# Reshaping an antibody interface on a penicillin-binding C-terminal domain

The antibody Fv followed here covers a stretch of β-strands and adjoining loops on a penicillin-binding C-terminal domain-containing protein from Myxococcota. On this surface, acidic and basic side chains lie among nonpolar ones, including an exposed tryptophan.

Target sequence: MPGSIDSNGDIEIICQTAAELAPNKIAKIVFRAWEDAAPPFEIKVWSPSGNVIVERVIRELPTGQPQSPPPIAFSVQRGNYEILVHQIKGSAEGKATLTVT

Starting Fv: VH: EVQLQESGPSLVKPSQTLSLTCSVTGDSITKRELSWIRKFPGNKLEYMGYITFSGGTNYHPSLKSRISITRDTSKNQYYLQLNSVTTEDTATYYCASRNGEVWGAGTTVTVSS VL: DIVLTQSPATLSVTPGDSVSLSCRASQSVRESLHWYQQKSHESPRLLIKYADILESGIPSRFSGSGSGTDFTLSINSVETEDFGMYFCQQSSGDPKTFGGGTKLEIK

All structures and binding changes described here come from computation, with nothing measured at the bench. Each step is compared with the working design, the best one so far. Binder residues are marked heavy or light, and numbering is sequential along each chain rather than following an antibody scheme.

## 1. Heavy S54L

Heavy S54L, in CDR-H2, is predicted to leave binding about the same. The serine hydrogen-bonds to target Glu82 and rests against it. Leucine gives up the bond but keeps the packing and reaches target Thr97, apparently an even trade. Serine stays in the working design.

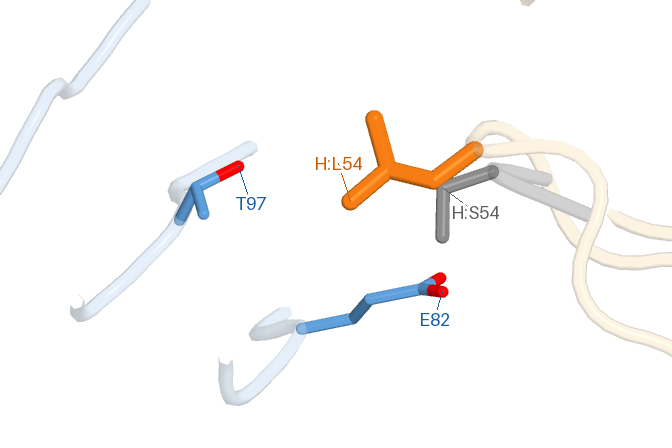
Heavy S54L is shown with the old side chain in gray, the new one in orange, and target Glu82 and Thr97 in blue. The close-ups each come from a single predicted structure, whose polar contacts are dashed; the text goes by what most predictions agree on, which may be fewer bonds.

## 2. Light S91R

Light S91R, in CDR-L3, is predicted to diminish binding. The serine's hydrogen bond to target Glu55 disappears, and arginine brings its positive charge close to target Lys44. The lost bond and the repulsion probably outweigh gains elsewhere, including a salt bridge from heavy Arg32 to target Glu93. The substitution is dropped.

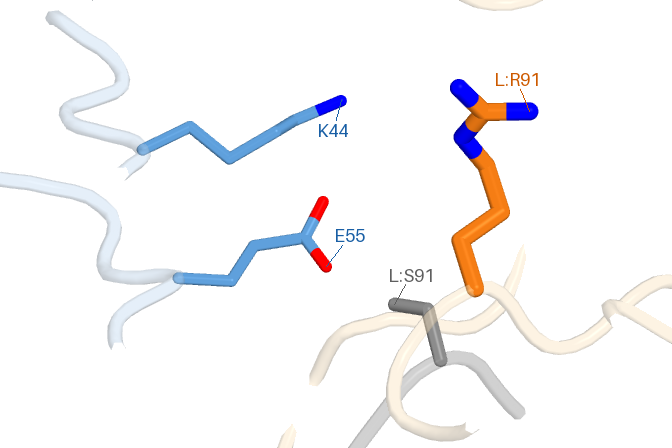
Light S91R appears with target Lys44 and Glu55.

## 3. Light Y50W

With light Y50W, in CDR-L2, predicted binding hardly moves. Both rings lie against target Glu42, Glu55, Val57 and Ile88, but tryptophan loses the hydrogen bonds to the glutamates and to target Arg59. New contacts, such as a salt bridge from heavy Arg98 to target Glu93, may compensate. Tyrosine is retained.

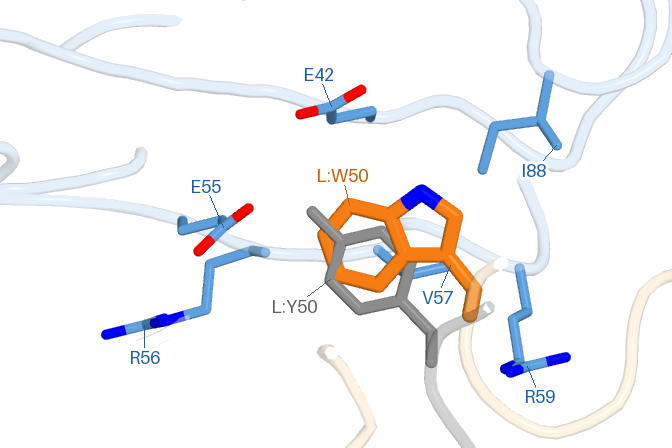
Light Y50W is drawn among target Glu42, Glu55, Val57, Arg59 and Ile88.

## 4. Heavy E33I

Heavy E33I, in CDR-H1, is predicted to diminish binding sharply. The glutamate forms a salt bridge with target Lys44, which a hydrocarbon side chain cannot replace. Losing that pairing is the likely cause, although the variant cannot be placed reliably on the target, so its contacts are unknown. Glutamate stays.

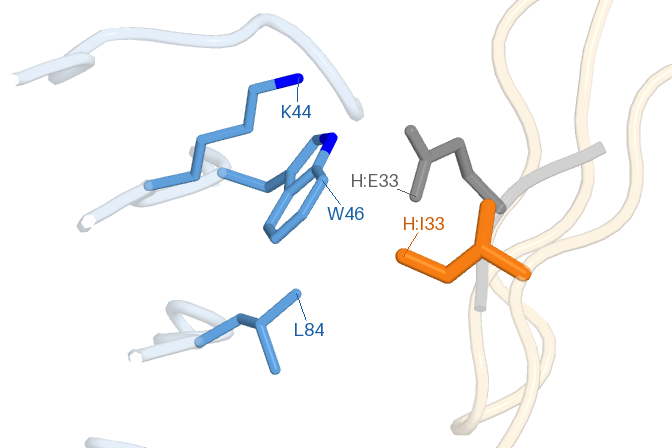
Heavy E33I is shown beside target Lys44, Trp46 and Leu84.

## 5. Heavy G56S

Heavy G56S, in CDR-H2, makes little difference to predicted binding. Glycine only grazes target Glu82, whereas serine hydrogen-bonds to it. That carboxylate already has partners in heavy Thr52 and Ser54, so another may add little. The working design is unchanged.

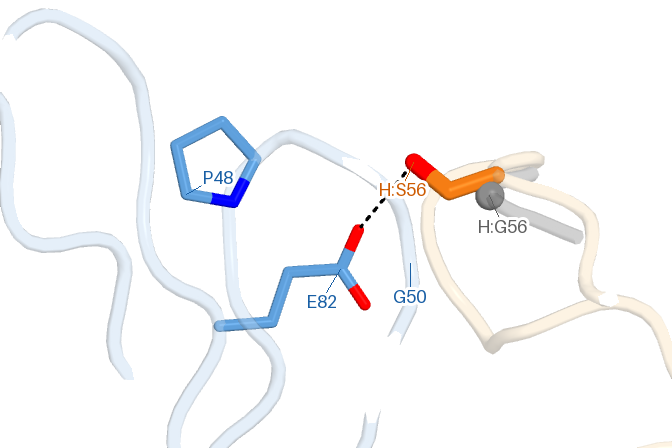
Heavy G56S appears with target Pro48, Gly50 and Glu82.

## 6. Heavy R32Y

Heavy R32Y, in CDR-H1, is predicted to boost binding. Arginine leans on target Leu84, while tyrosine makes no lasting contact with the target. Elsewhere, heavy Tyr50 gains a hydrogen bond to the backbone of target Gly50, and some packing on target Glu82 and Arg59 is lost. These contacts do not clearly explain the gain, which may be indirect. Heavy Tyr32 enters the working design.

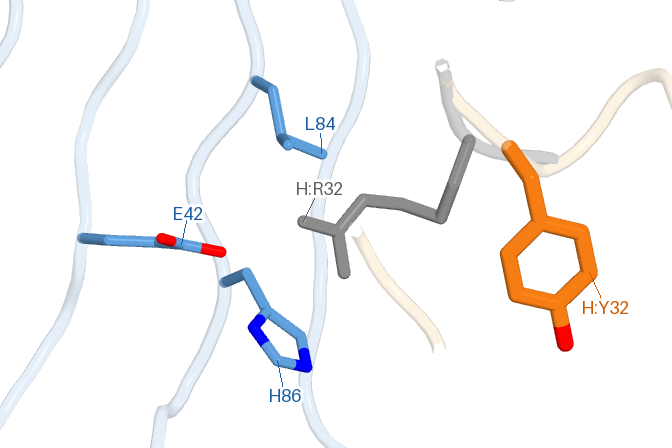
Heavy R32Y is drawn with target Glu42, Leu84 and His86.

## 7. Light S32K

Light S32K, in CDR-L1, is predicted to diminish binding greatly. Serine hydrogen-bonds to target Glu55, and lysine might seem a natural partner for that acid, yet no dependable bound arrangement emerges. The long, charged side chain may not fit, or may be repelled by nearby target Arg56. Serine is kept.

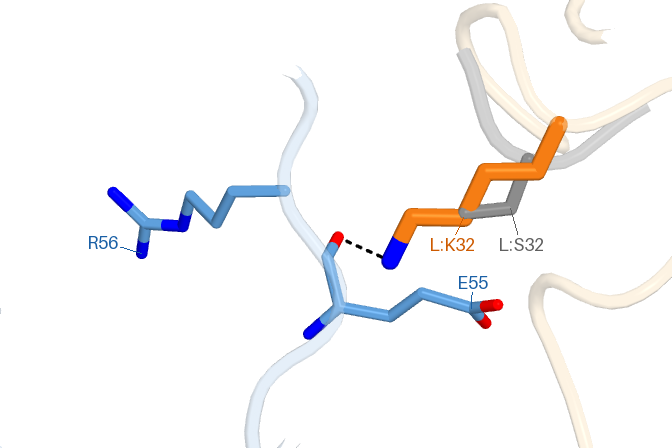
Light S32K is shown beside target Glu55 and Arg56.

## 8. Light S32N

Light S32N leaves predicted binding roughly level. Asparagine still hydrogen-bonds to target Glu55, now through that residue's backbone. Taken with the lysine result, this suggests that the position accepts compact, neutral polar side chains. The substitution is not carried forward.

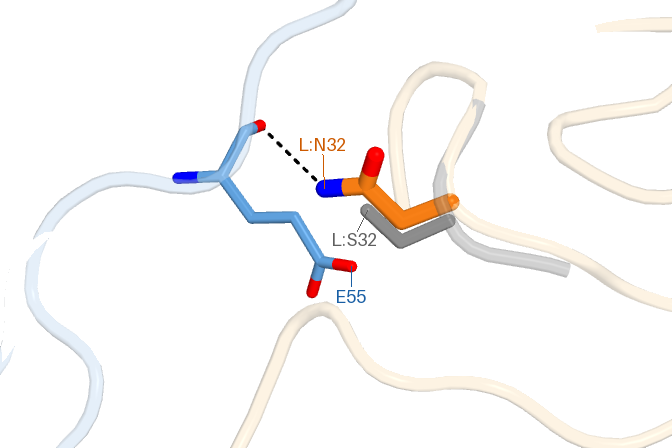
Light S32N appears next to target Glu55.

## 9. Heavy F53M

Heavy F53M, in CDR-H2, is predicted to boost binding. Like phenylalanine, methionine sits against target Trp46 and Lys95. Heavy Ser54 gains a backbone hydrogen bond to target Glu82 and heavy Arg98 engages target His86, though heavy Asn58 loses its bond to target Gly50. A flexible side chain may let the loop settle better than a rigid ring does. Methionine is adopted.

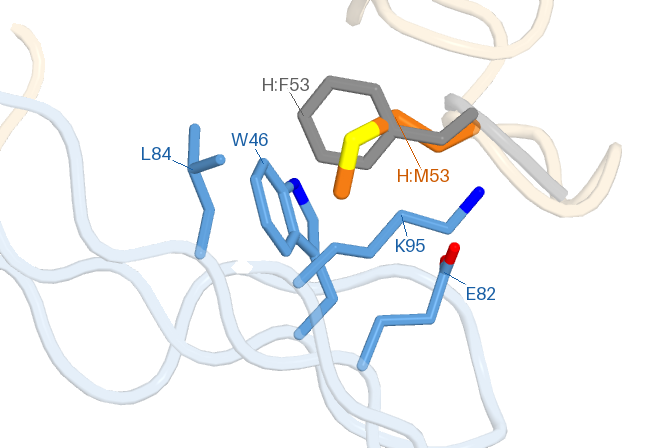
Heavy F53M is drawn among target Trp46, Glu82, Leu84 and Lys95.

## 10. Light E55M

For light E55M, in CDR-L2, the prediction is a boost in binding. The glutamate has no consistent partner on the target, but methionine reaches target Ile88. Light Ile53 also shifts its packing from target Arg59 to Lys89. Exchanging an idle charge for nonpolar contact plausibly explains the gain, and the substitution joins the working design.

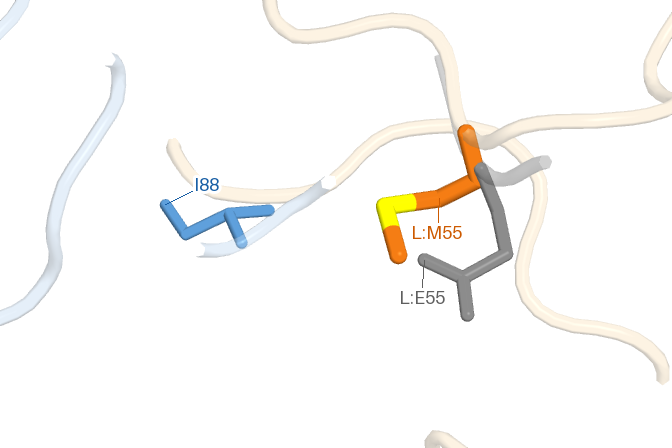
Light E55M is shown with target Ile88.

## 11. Light K96F

Light K96F, in CDR-L3, is predicted to diminish binding severely. Lysine merely brushes target Val52, and phenylalanine finds no stable contact. The damage seems to fall on the other chain: heavy Glu33 loses its salt bridge to target Lys44, heavy Met53 leaves target Trp46, and heavy Arg98 sits near the like charge of target Lys44. Light Lys96 may therefore help organize the heavy loops, and it stays.

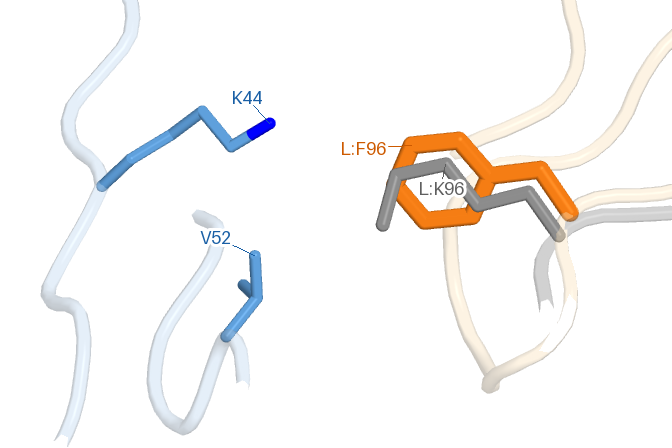
Light K96F appears with target Lys44 and Val52.

## 12. Heavy S54L+G56A+N58V

Together, heavy S54L+G56A+N58V in CDR-H2 are predicted to boost binding. Heavy Leu54 loses the serine's side-chain hydrogen bond to target Glu82 but keeps the backbone bond and packing. Heavy Ala56 skims target Pro48, Ser49 and Gly50, where glycine made no regular contact. Heavy Val58 trades a hydrogen bond to target Asn51 for packing against target Gly50 and Asn51.

Heavy Tyr50 and Thr52 also close onto target Gly50, and light Asp94 bonds to target Asn51. A snugger fit to this target loop may outweigh contacts lost at target Trp46, Leu84 and Lys95. All three substitutions are carried forward, and none can be credited alone.

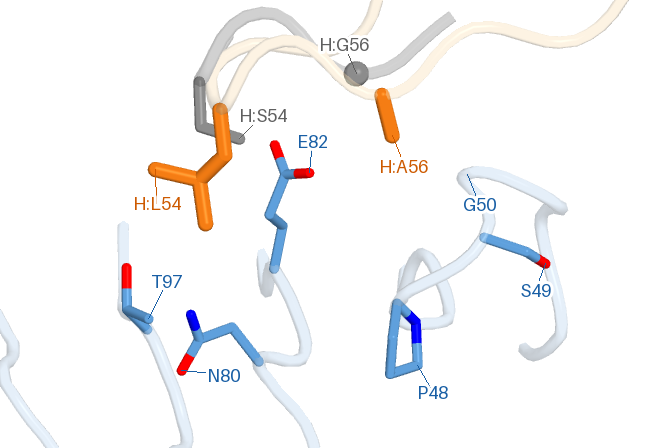
Heavy S54L+G56A are drawn with target Pro48, Ser49, Gly50, Asn80, Glu82 and Thr97.

## 13. Heavy E101H + light S32R+I53L

Heavy E101H + light S32R+I53L, spanning CDR-H3, L1 and L2, is predicted to diminish binding steeply. Beforehand, heavy Glu101 lies near the like charge of target Glu42, light Ser32 bonds to target Glu55, and light Ile53 nestles against target Pro40, Ile88 and Lys89. Afterward, the modelled complex is too uncertain to read. The arginine echoes the lysine of step 7, but any of the substitutions could contribute. All are discarded.

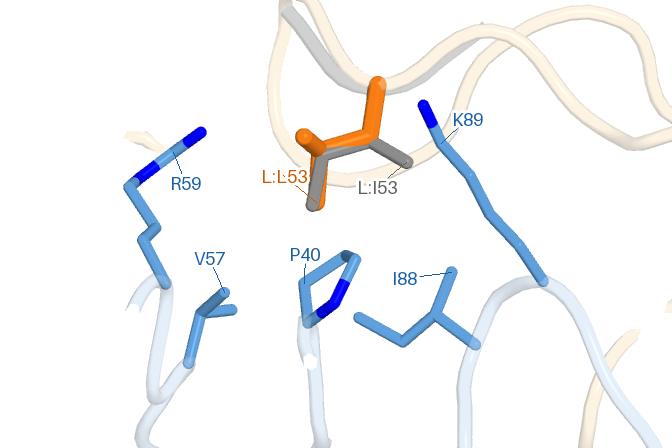
Light I53L is shown among target Pro40, Val57, Arg59, Ile88 and Lys89.

## 14. Light S91D

Light S91D is predicted to diminish binding. Aspartate replaces the serine's hydrogen bond to target Glu55 with a close approach of negative charges, and the salt bridge between heavy Glu33 and target Lys44 is lost. With step 2, this suggests that either charge meets a repelling neighbor here. Serine remains.

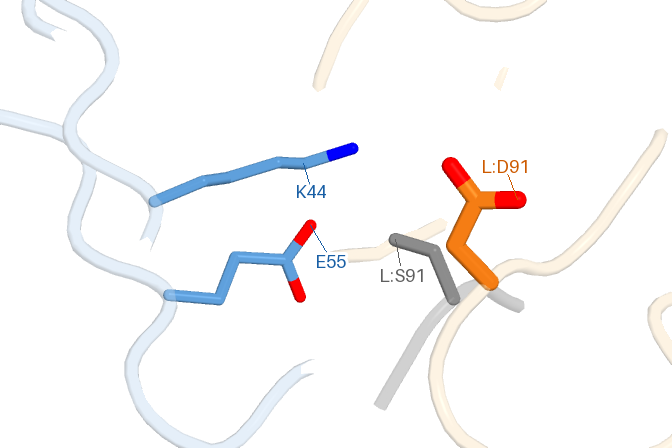
Light S91D appears with target Lys44 and Glu55.

## 15. Heavy A56V

After heavy A56V, predicted binding is essentially unchanged. Valine presses against target Ser49 and Gly50, which alanine only skims, but heavy Val58 loses touch with target Asn51. The extra bulk seems to redistribute packing along the loop, and alanine is retained.

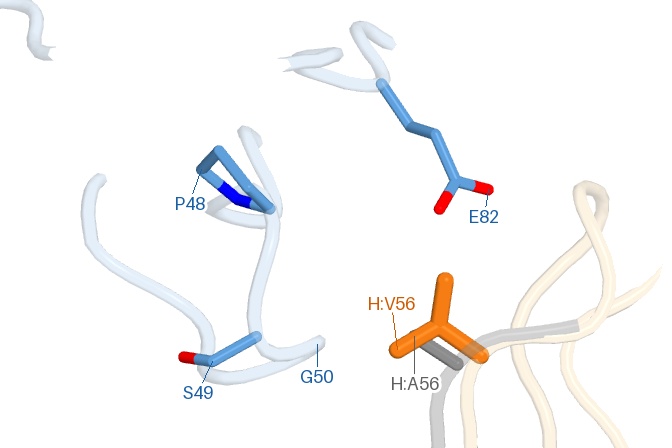
Heavy A56V is drawn beside target Pro48, Ser49, Gly50 and Glu82.

## The resulting design

The best design overall is the one from step 12, carrying heavy R32Y+F53M+S54L+G56A+N58V and light E55M. It is predicted to bind far better than the starting Fv, and its interface is modelled with confidence.

Final Fv: VH: EVQLQESGPSLVKPSQTLSLTCSVTGDSITKYELSWIRKFPGNKLEYMGYITMLGATVYHPSLKSRISITRDTSKNQYYLQLNSVTTEDTATYYCASRNGEVWGAGTTVTVSS VL: DIVLTQSPATLSVTPGDSVSLSCRASQSVRESLHWYQQKSHESPRLLIKYADILMSGIPSRFSGSGSGTDFTLSINSVETEDFGMYFCQQSSGDPKTFGGGTKLEIK

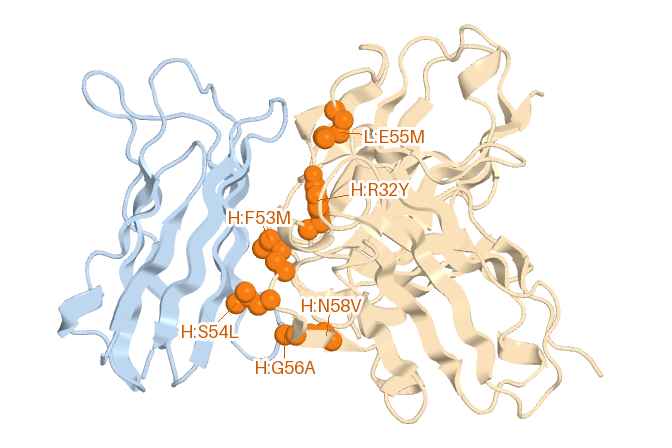
The final complex shows the target in pale blue and the binder in pale orange, with side chains that differ from the start as orange spheres.

## What this target wants from a binder

The predictions favor specific partners for the target's charges. An acid at heavy 33 pairs with target Lys44, while small, neutral hydrogen-bonding side chains at light 32 and 91 suit target Glu55. An aromatic ring at light 50 covers target Glu42, Glu55, Val57 and Ile88. In the final model, light Glu31 and Asp52 also pair with target Arg59, and heavy Arg98 with target Glu93, though no step varies those positions.

Around this polar network, the predictions favor nonpolar contact: methionine at heavy 53 against target Trp46 and Lys95, methionine at light 55 against target Ile88, and heavy Leu54, Ala56 and Val58 as a group over target Glu82 and the Gly50 loop. They also prefer tyrosine to arginine at heavy 32 and lysine to phenylalanine at light 96, although neither preferred residue makes much direct contact.

The changes to avoid, by these predictions, are removing the acid at heavy 33, placing either charge at light 91, and putting a long basic side chain at light 32.